# Mutating a minibinder against a DUF7674 family protein

The target is a DUF7674 family protein from Bacillales.

Target sequence: MIQKHEVIDLFLSACPSYKERWLHFVSETYDDSEEHLPYIDVSDFAQHVDELYQQQKLTEFPMIFEVLEMLHINGDDYVKELTTIGFLESLQVVKFQAQLNI

Starting binder sequence: NSNAVFAEFLGKLLMSLADRYAEEGNPKTAELIEELKEIAEIFEDMAENPEDYTQADMAEELEEAIEILREILAQ

Predicted structure:
Amino acid sequence: MIQKHEVIDLFLSACPSYKERWLHFVSETYDDSEEHLPYIDVSDFAQHVDELYQQQKLTEFPMIFEVLEMLHINGDDYVKELTTIGFLESLQVVKFQAQLNI
Amino acid sequence: NSNAVFAEFLGKLLMSLADRYAEEGNPKTAELIEELKEIAEIFEDMAENPEDYTQADMAEELEEAIEILREILAQ
């Protein structure tokens, strides 16, 4: 089964445009000794996906959907919840936080 | 309209997940899956008619979808 530490690498494979944002996010969020918080990592990915959709940059979306489905099929119980429910909750936060900042 | 674009993505995602859960053939989740499809259809309507819905409407429907998914995963 796919474990929580493998999830971001799968998203990076499906969504190469996320790589630059991911590296910046990691440098601002963690130091070298910190353990990653998977729900926070998935939240940053969700923000990138929302930006791609708003810009109508949809070429990576088929692979993003396939990875979400694969993680749900082959992921452990934590990963199934993280990549389905955690991803969706992150989209909800991104949508409302963007409204408040405007 | 960013709300319409967001609703379209959510509707497509929720419908795809509902179809995947339905393929498992678990009778304990069948009603939950139909409820999830109903929410996916509401997002589809939001995408087509964004002026009929508010941000609060989207947040409420998404919260319901998340709870349904939690129940499906608990089975």
């Amino acid at each position: 089964m796919i474990q929580k530490h493998e999830v971001i690498d799968l998203f990076l494979s499906a969504c190469p445009s996320y790589k630059e944002r991911w590296l910046h996010f990691v440098s601002e969020t963690y130091d070298d000794s910190e353990e990653h918080l998977p729900y926070i990592d998935v939240s940053d990915f969700a923000q990138h996906v929302d930006e791609l959709y708003q810009q109508q940059k949809l070429t990576e979306f088929p692979m993003i959907f396939e990875v979400l489905e694969m993680l749900h099929i082959n992921g452990d119980d934590y990963v199934k919840e993280l990549t389905t429910i955690g991803f969706l909750e992150s989209l909800q936060v991104v949508k409302f936080q963007a409204q408040l900042n405007i | 309209n960013s709300n319409a674009v967001f609703a379209e993505f959510l509707g497509k995602l929720l419908m795809s997940l509902a179809d995947r859960y339905a393929e498992e053939g678990n009778p304990k989740t069948a009603e939950l899956i139909e409820e999830l499809k109903e929410i996916a259809e509401i997002f589809e309507d939001m995408a087509e008619n964004p002026e009929d819905y508010t941000q609060a409407d989207m947040a409420e429907e998404l919260e319901e979808a998340i709870e349904i998914l939690r129940e499906i995963l608990a089975q």

Every structure here is predicted, and every ranking is computed from the modelled interface rather than measured.

Round 1. I66N and L69V go into the binder's third helix together, and the result ranks worse than the starting design. Originally, Ile66 rests against the target's Leu88 and Glu89, and Leu69 against its Thr84 and Ile85. The mutant cannot be placed reliably on the target, so there are no new contacts to compare. Making one greasy side chain polar and shortening another plausibly erodes a hydrophobic patch, though the two effects cannot be separated. The starting design remains the incumbent, the one on which the next mutation is made.

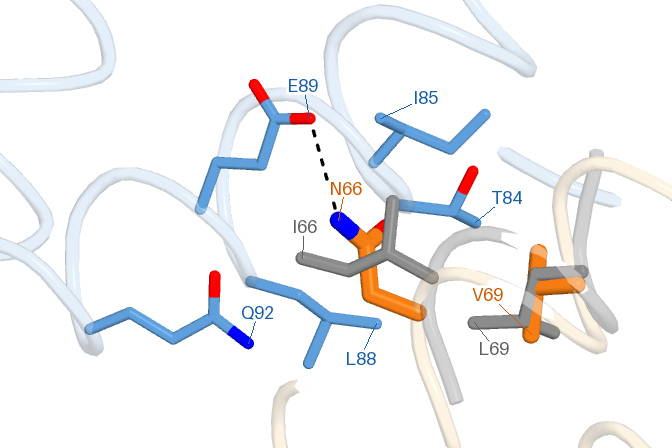
I66N and L69V beside the target's Thr84, Ile85, Leu88, Glu89 and Gln92, with old side chains in gray, new ones in orange and target residues in blue. These views use one predicted model apiece and draw its polar contacts as dashes; the text counts only contacts that most of the models share.

Round 2. F9E, in the binder's first helix, ranks better. Phe9 sits among the target's aromatic Tyr53, Phe61, Phe65 and Phe87, whereas Glu9 lies against Pro62 and Phe65. Giving up an aromatic cluster looks costly, but other parts of the helix now engage: binder Ser2 reaches target Tyr53, and binder Phe6 and Leu10 both meet target Phe65. Losing the bulky ring may let the helix settle differently, with glutamate suiting the new arrangement. F9E is carried forward.

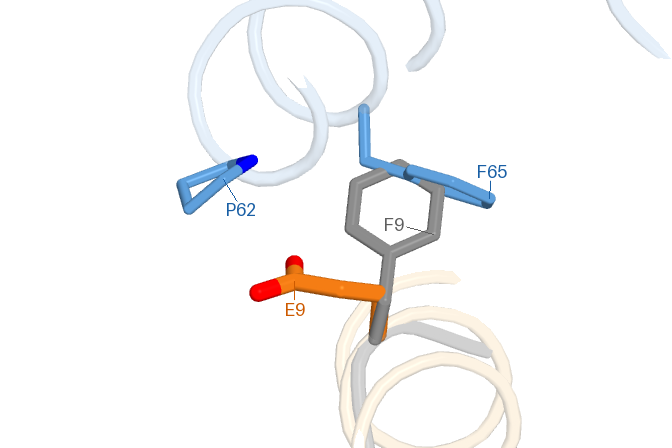
F9E near the target's Pro62 and Phe65, with the old binder laid onto the new pose.

Round 3. S2A, at the start of the first helix, ranks better than the incumbent. Serine and alanine both touch the target's Tyr53 and Leu58, so a change of partners is not the explanation. A likely reading is that these largely nonpolar neighbours prefer a methyl group to a hydroxyl, which is costly to shield from water. The incumbent now carries S2A and F9E.

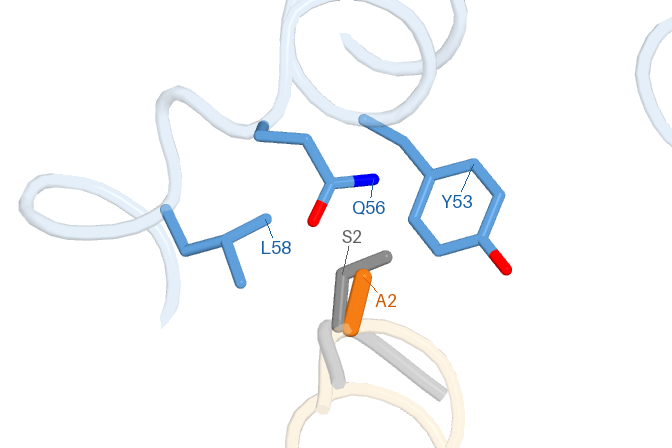
S2A with the target's Tyr53, Gln56 and Leu58.

Round 4. With L69A in the third helix, the design ranks worse. Leu69 leans on the target's Thr84, while alanine only grazes Ile85. The first helix feels the change too: its Leu17 and Arg20 pick up target Thr84 and Lys80, but its Glu9, Leu13 and Arg20 lose target Pro62, Glu69 and Ile73, respectively. The leucine's bulk seems to help set how the whole binder sits, and Leu69 stays.

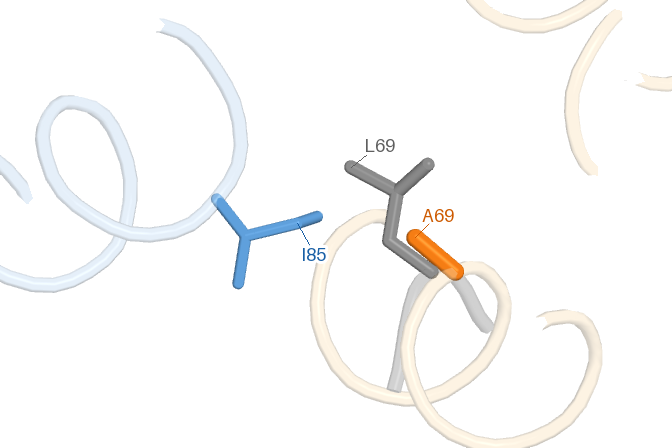
L69A near the target's Ile85, with the old binder superimposed on the new pose.

Round 5. R70M, also in the third helix, leaves the ranking about where it was. Arg70 touches the target's Ile85 and forms a salt bridge with Glu89. Methionine gives up the charge pair but lies along target Glu81, Thr84 and Ile85, and the backbone of binder Ala59 gains a hydrogen bond to target Gln92. The gains may roughly repay the loss. The incumbent keeps its arginine.

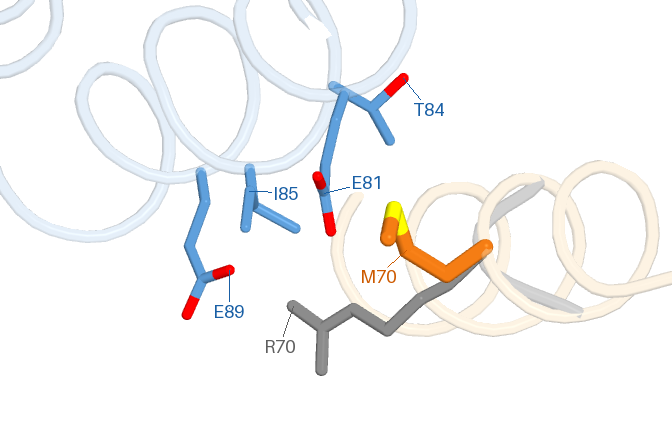
R70M alongside the target's Glu81, Thr84, Ile85 and Glu89.

Round 6. L73V, near the end of the third helix, ranks far worse. Leu73 spans the target's His72, Lys80 and Glu81, but valine reaches only Ile85, and binder Leu13 also loses target Leu68. Valine is shorter and branches right next to the backbone, so it probably cannot bridge the two target helices as leucine does. Being hydrophobic is evidently not enough here, and the mutation is dropped.

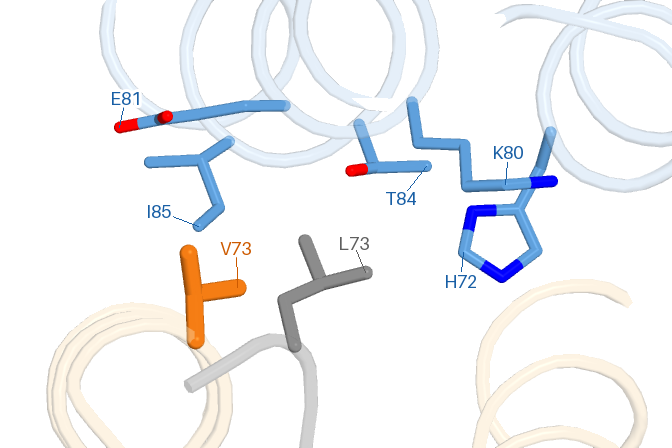
L73V among the target's His72, Lys80, Glu81, Thr84 and Ile85.

Round 7. Q55E, early in the third helix, ranks about level with the incumbent. Gln55 rests against the target's Gln99, while glutamate contacts both Tyr53 and Gln99 and hydrogen bonds to each. The richer contacts bring no clear advantage, perhaps because a charged group must surrender favorable interactions with water to make them. Gln55 is retained.

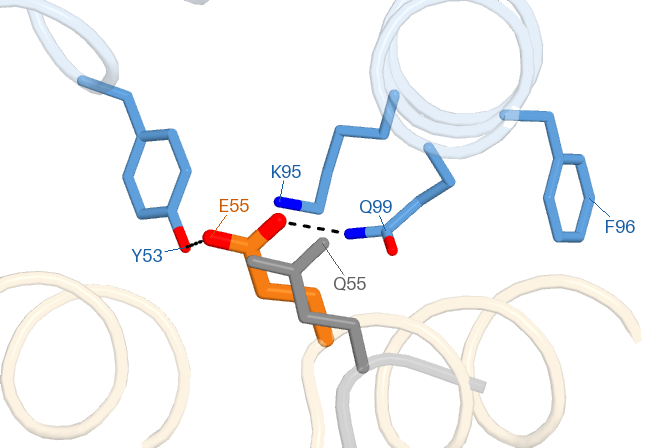
Q55E with the target's Tyr53, Lys95, Phe96 and Gln99.

Round 8. A2H, at the tip of the first helix, ranks worse. Ala2 nestles against the target's Tyr53 and Leu58. Histidine keeps Tyr53 but exchanges the hydrophobic Leu58 for Gln56, a polar loop residue. Taken with the serine comparison, this suggests a spot that favors a side chain both small and nonpolar. Ala2 stays.

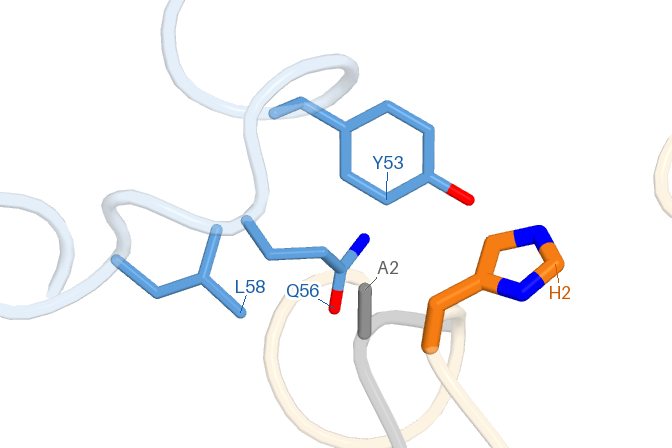
A2H next to the target's Tyr53, Gln56 and Leu58.

Round 9. L13V, midway along the first helix, makes little difference to the ranking. Leu13 contacts the target's Phe65, Leu68 and Glu69. Valine holds on to Phe65 and Glu69 but loses Leu68, and binder Arg70 slips away from target Ile85. The same substitution that is so costly at position 73 is tolerated here, possibly because valine keeps most of leucine's partners. The incumbent is unchanged.

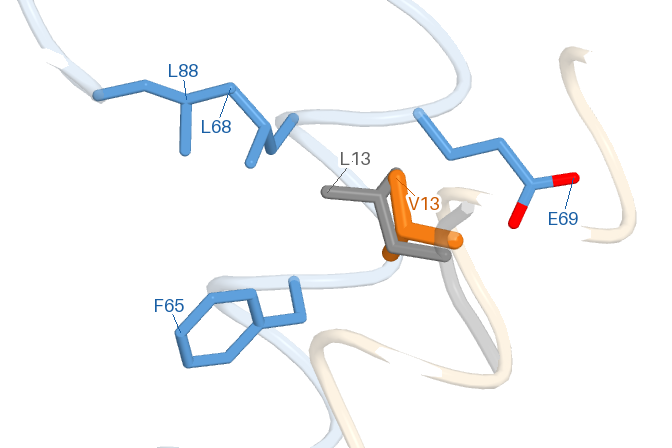
L13V with the target's Phe65, Leu68, Glu69 and Leu88.

Round 10. L17I in the first helix and Q55S in the third together rank about the same as the incumbent. Leu17 touches the target's His72 and Ile73, and isoleucine keeps only His72. Ser55 loses the glutamine's contact with target Gln99 and merely brushes Tyr53. Meanwhile, binder Leu62 gains target Leu88, which may offset these losses, or the lost contacts may simply matter little. Neither mutation is kept.

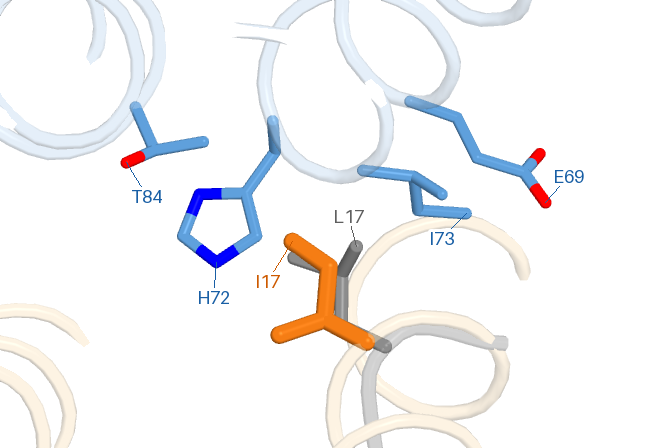
L17I near the target's Glu69, His72, Ile73 and Thr84.

Round 11. E9K reverses a charge in the first helix, and the design ranks far worse. Lysine meets the same target residues as glutamate, Pro62 and Phe65, so the local contacts do not explain the drop. The losses appear farther away, where binder Leu13 leaves target Leu68 and binder Leu73 leaves target His72 and Lys80. The charge reversal may shift the binder enough to loosen the far end of the interface. Glu9 remains.

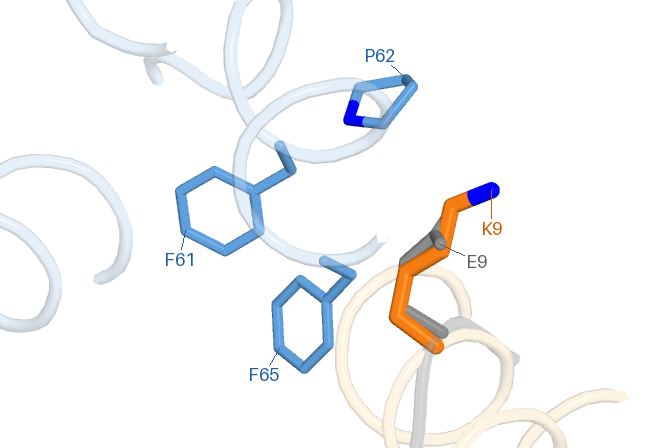
E9K beside the target's Phe61, Pro62 and Phe65.

Round 12. E9F and L17E, both in the first helix, rank far worse as a pair. The restored Phe9 keeps the target's Phe65 and trades Pro62 for Leu68 and Phe87. Glu17 hydrogen bonds to target His72 and touches Thr84, but loses the leucine's contact with Ile73. Other contacts reshuffle: binder Val5 moves from target Leu58 to Phe65, which binder Leu10 and Leu13 both give up. Undoing round 2 could hurt, as could putting a charge at a hydrophobic contact, and this round cannot divide the blame. Both mutations are discarded.

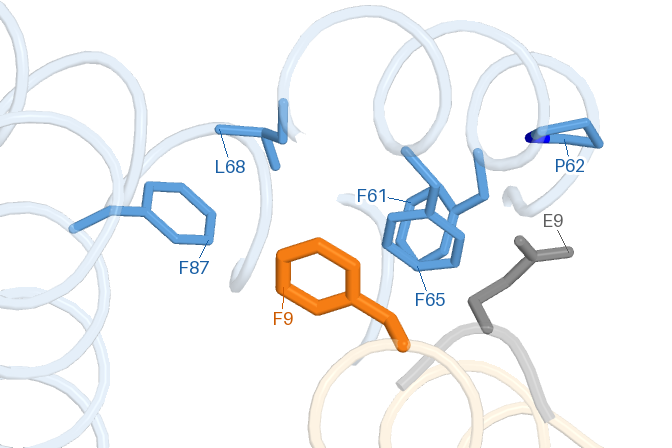
E9F among the target's Phe61, Pro62, Phe65, Leu68 and Phe87.

Round 13. Combining E9A in the first helix with L73I in the third gives a design that ranks far worse. Ala9 retains the target's Phe65 but not Pro62, and Ile73 retains target Lys80 but not His72 or Glu81. Like valine, isoleucine branches next to the backbone, so the result fits a need for leucine's shape at position 73. The shortened side chain at position 9 could also be responsible, however. The incumbent stands.

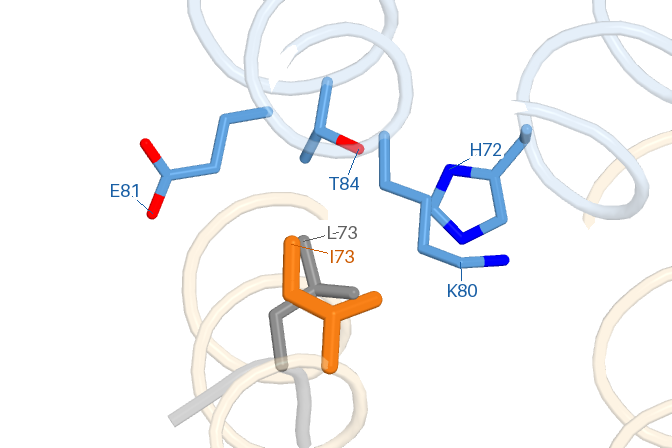
L73I with the target's His72, Lys80, Glu81 and Thr84.

Round 14. F6L and R20Y, toward opposite ends of the first helix, together rank better. Phe6 contacts the target's Tyr53, Phe61, Phe65, Leu91 and Lys95, of which the smaller leucine keeps Tyr53, Phe65 and Lys95. Tyr20 lies against target Ile73 just as arginine does, and binder Leu13 gains target Leu88. Leucine may let the helix seat more comfortably, and a tyrosine ring may suit Ile73 better than a charged side chain, but neither mutation is tested alone. Both join the incumbent.

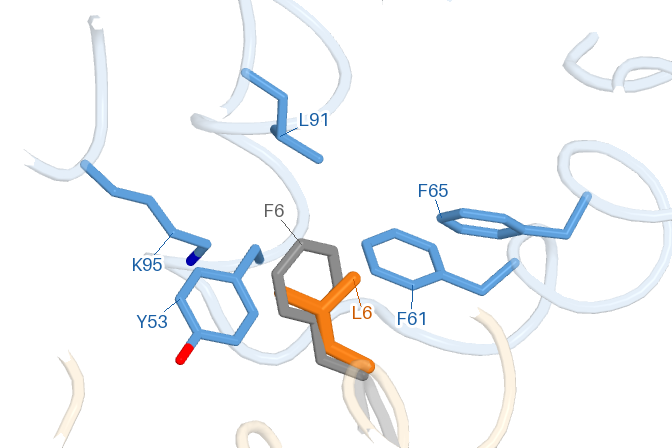
F6L among the target's Tyr53, Phe61, Phe65, Leu91 and Lys95.

Round 15. D52N, in a binder loop, leaves the ranking essentially unchanged. Neither aspartate nor asparagine makes a lasting contact with the target. Removing a charge away from the interface, while keeping nearly the same shape, would be expected to do little. Asp52 stays.

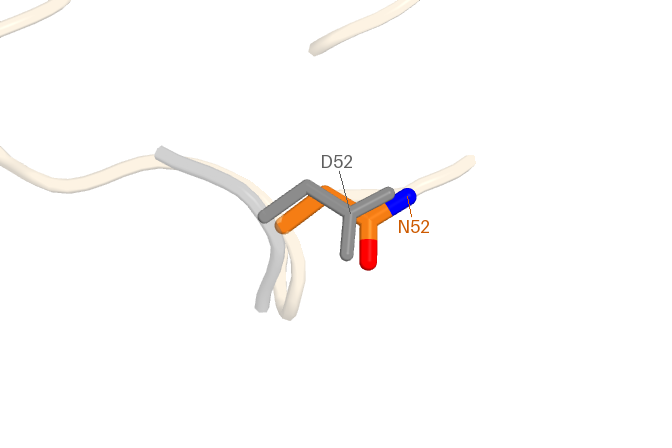
D52N, with no target residue close enough to be drawn.

Round 16. With A2L and Y20M in the first helix, the design ranks far worse. Leu2 loses the alanine's contacts with the target's Tyr53 and Leu58 and touches Gln56 instead. Met20 still meets target Ile73, as tyrosine does, but binder Leu17 no longer reaches it. The move toward Gln56 echoes A2H and suggests that leucine is too large for position 2, although losing the tyrosine may contribute. Neither mutation is carried forward.

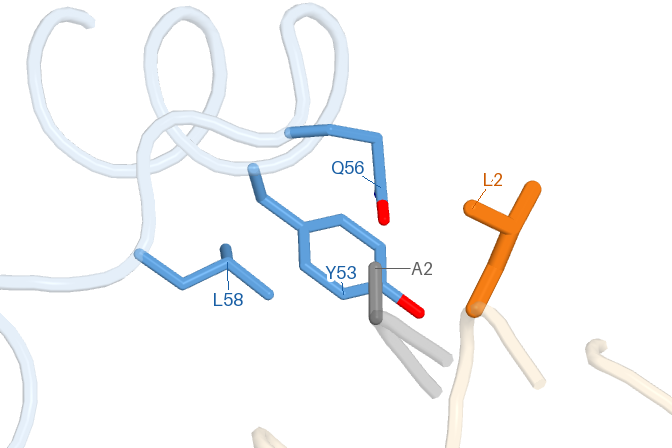
A2L beside the target's Tyr53, Gln56 and Leu58.

Round 17. L17T in the first helix and E63N in the third rank far worse than the incumbent. Thr17 keeps the target's His72 but loses Ile73. Asn63 hydrogen bonds to target Gln92, which Glu63 only skims, and binder Ile66 gains Gln92 too. Binder Leu73, however, comes away from target His72 and Lys80. Since position 17 also loses Ile73 in round 10 with little effect, threonine's polarity or the disturbance at Leu73 seems a likelier cause, though neither mutation is isolated. Both are dropped.

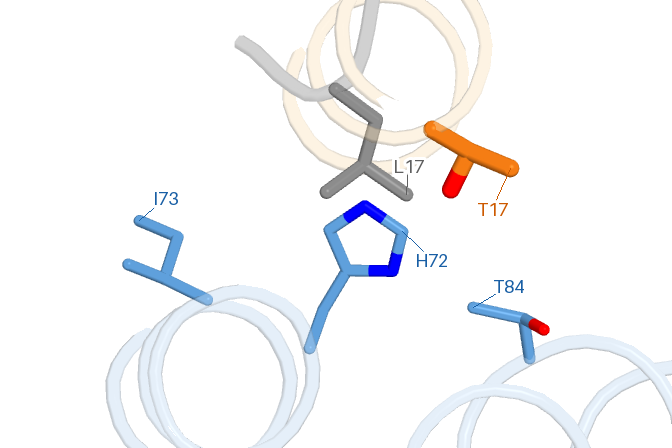
L17T with the target's His72, Ile73 and Thr84.

Round 18. A56V, early in the third helix, ranks on a par with the incumbent. Alanine and valine each make only glancing contact with the target's Gln99. At this edge of the interface, the added bulk appears to find nothing to fill, and Ala56 is retained.

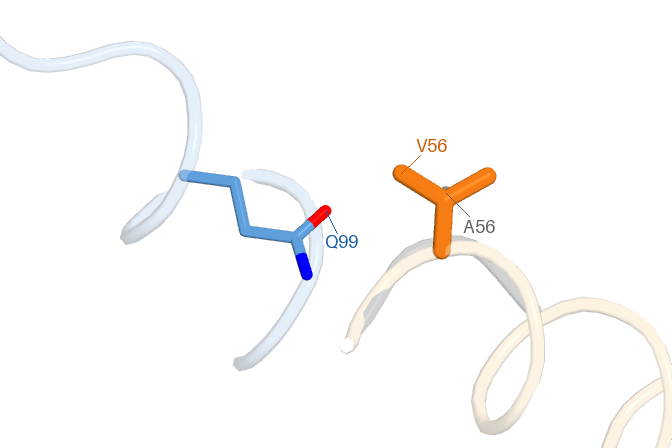
A56V near the target's Gln99.

The best design overall is the incumbent from round 14, which carries S2A, F6L, F9E and R20Y. It ranks far better than the starting design, and its interface is predicted with confidence.

Final binder sequence: NANAVLAEELGKLLMSLADYYAEEGNPKTAELIEELKEIAEIFEDMAENPEDYTQADMAEELEEAIEILREILAQ

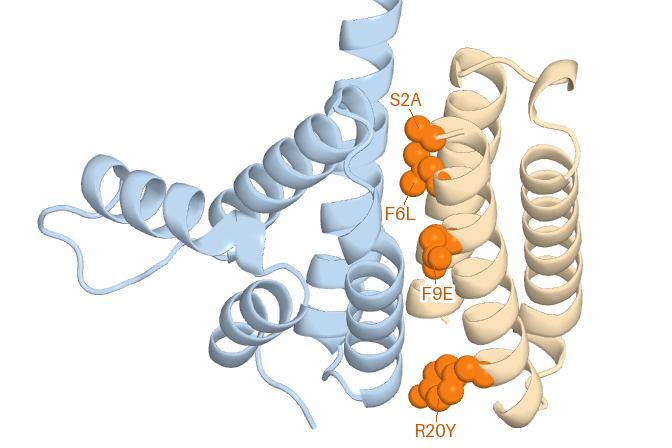
The whole final complex, with the target in pale blue, the binder in pale orange and the side chains that differ from the start as orange spheres.

For this target, the predictions favor a largely hydrophobic face built from the binder's first and third helices. On the first, position 2 does best with a small, nonpolar alanine against target Tyr53 and Leu58. Position 9 prefers glutamate to phenylalanine or lysine beside target Pro62 and Phe65. Leu6 and Tyr20 are favored as a pair, and the binder's Leu10, Leu13 and Leu17 cover the target from Phe65 to Ile73, with some tolerance for valine at 13 and isoleucine at 17. Binder Asn3, Ser16 and Tyr21 add modelled hydrogen bonds to target Tyr53, Glu69 and His72, respectively, though their importance is untested.

On the third helix, the predictions favor leucine at position 73, reaching target His72, Lys80 and Glu81, and leucine over alanine at 69. Binder Ile66 covers target Leu88 and Glu89, while the salt bridge from binder Arg70 can be traded for methionine's contacts. The changes to avoid are large side chains at position 2, lysine at 9, and shorter side chains at 69 or 73. Paired mutations also cast doubt on isoleucine at 73 and polar residues at 17 or 66. Extra hydrogen bonds and changes at the periphery bring no clear predicted gain, so the priority is side chains whose size and shape keep both helices seated.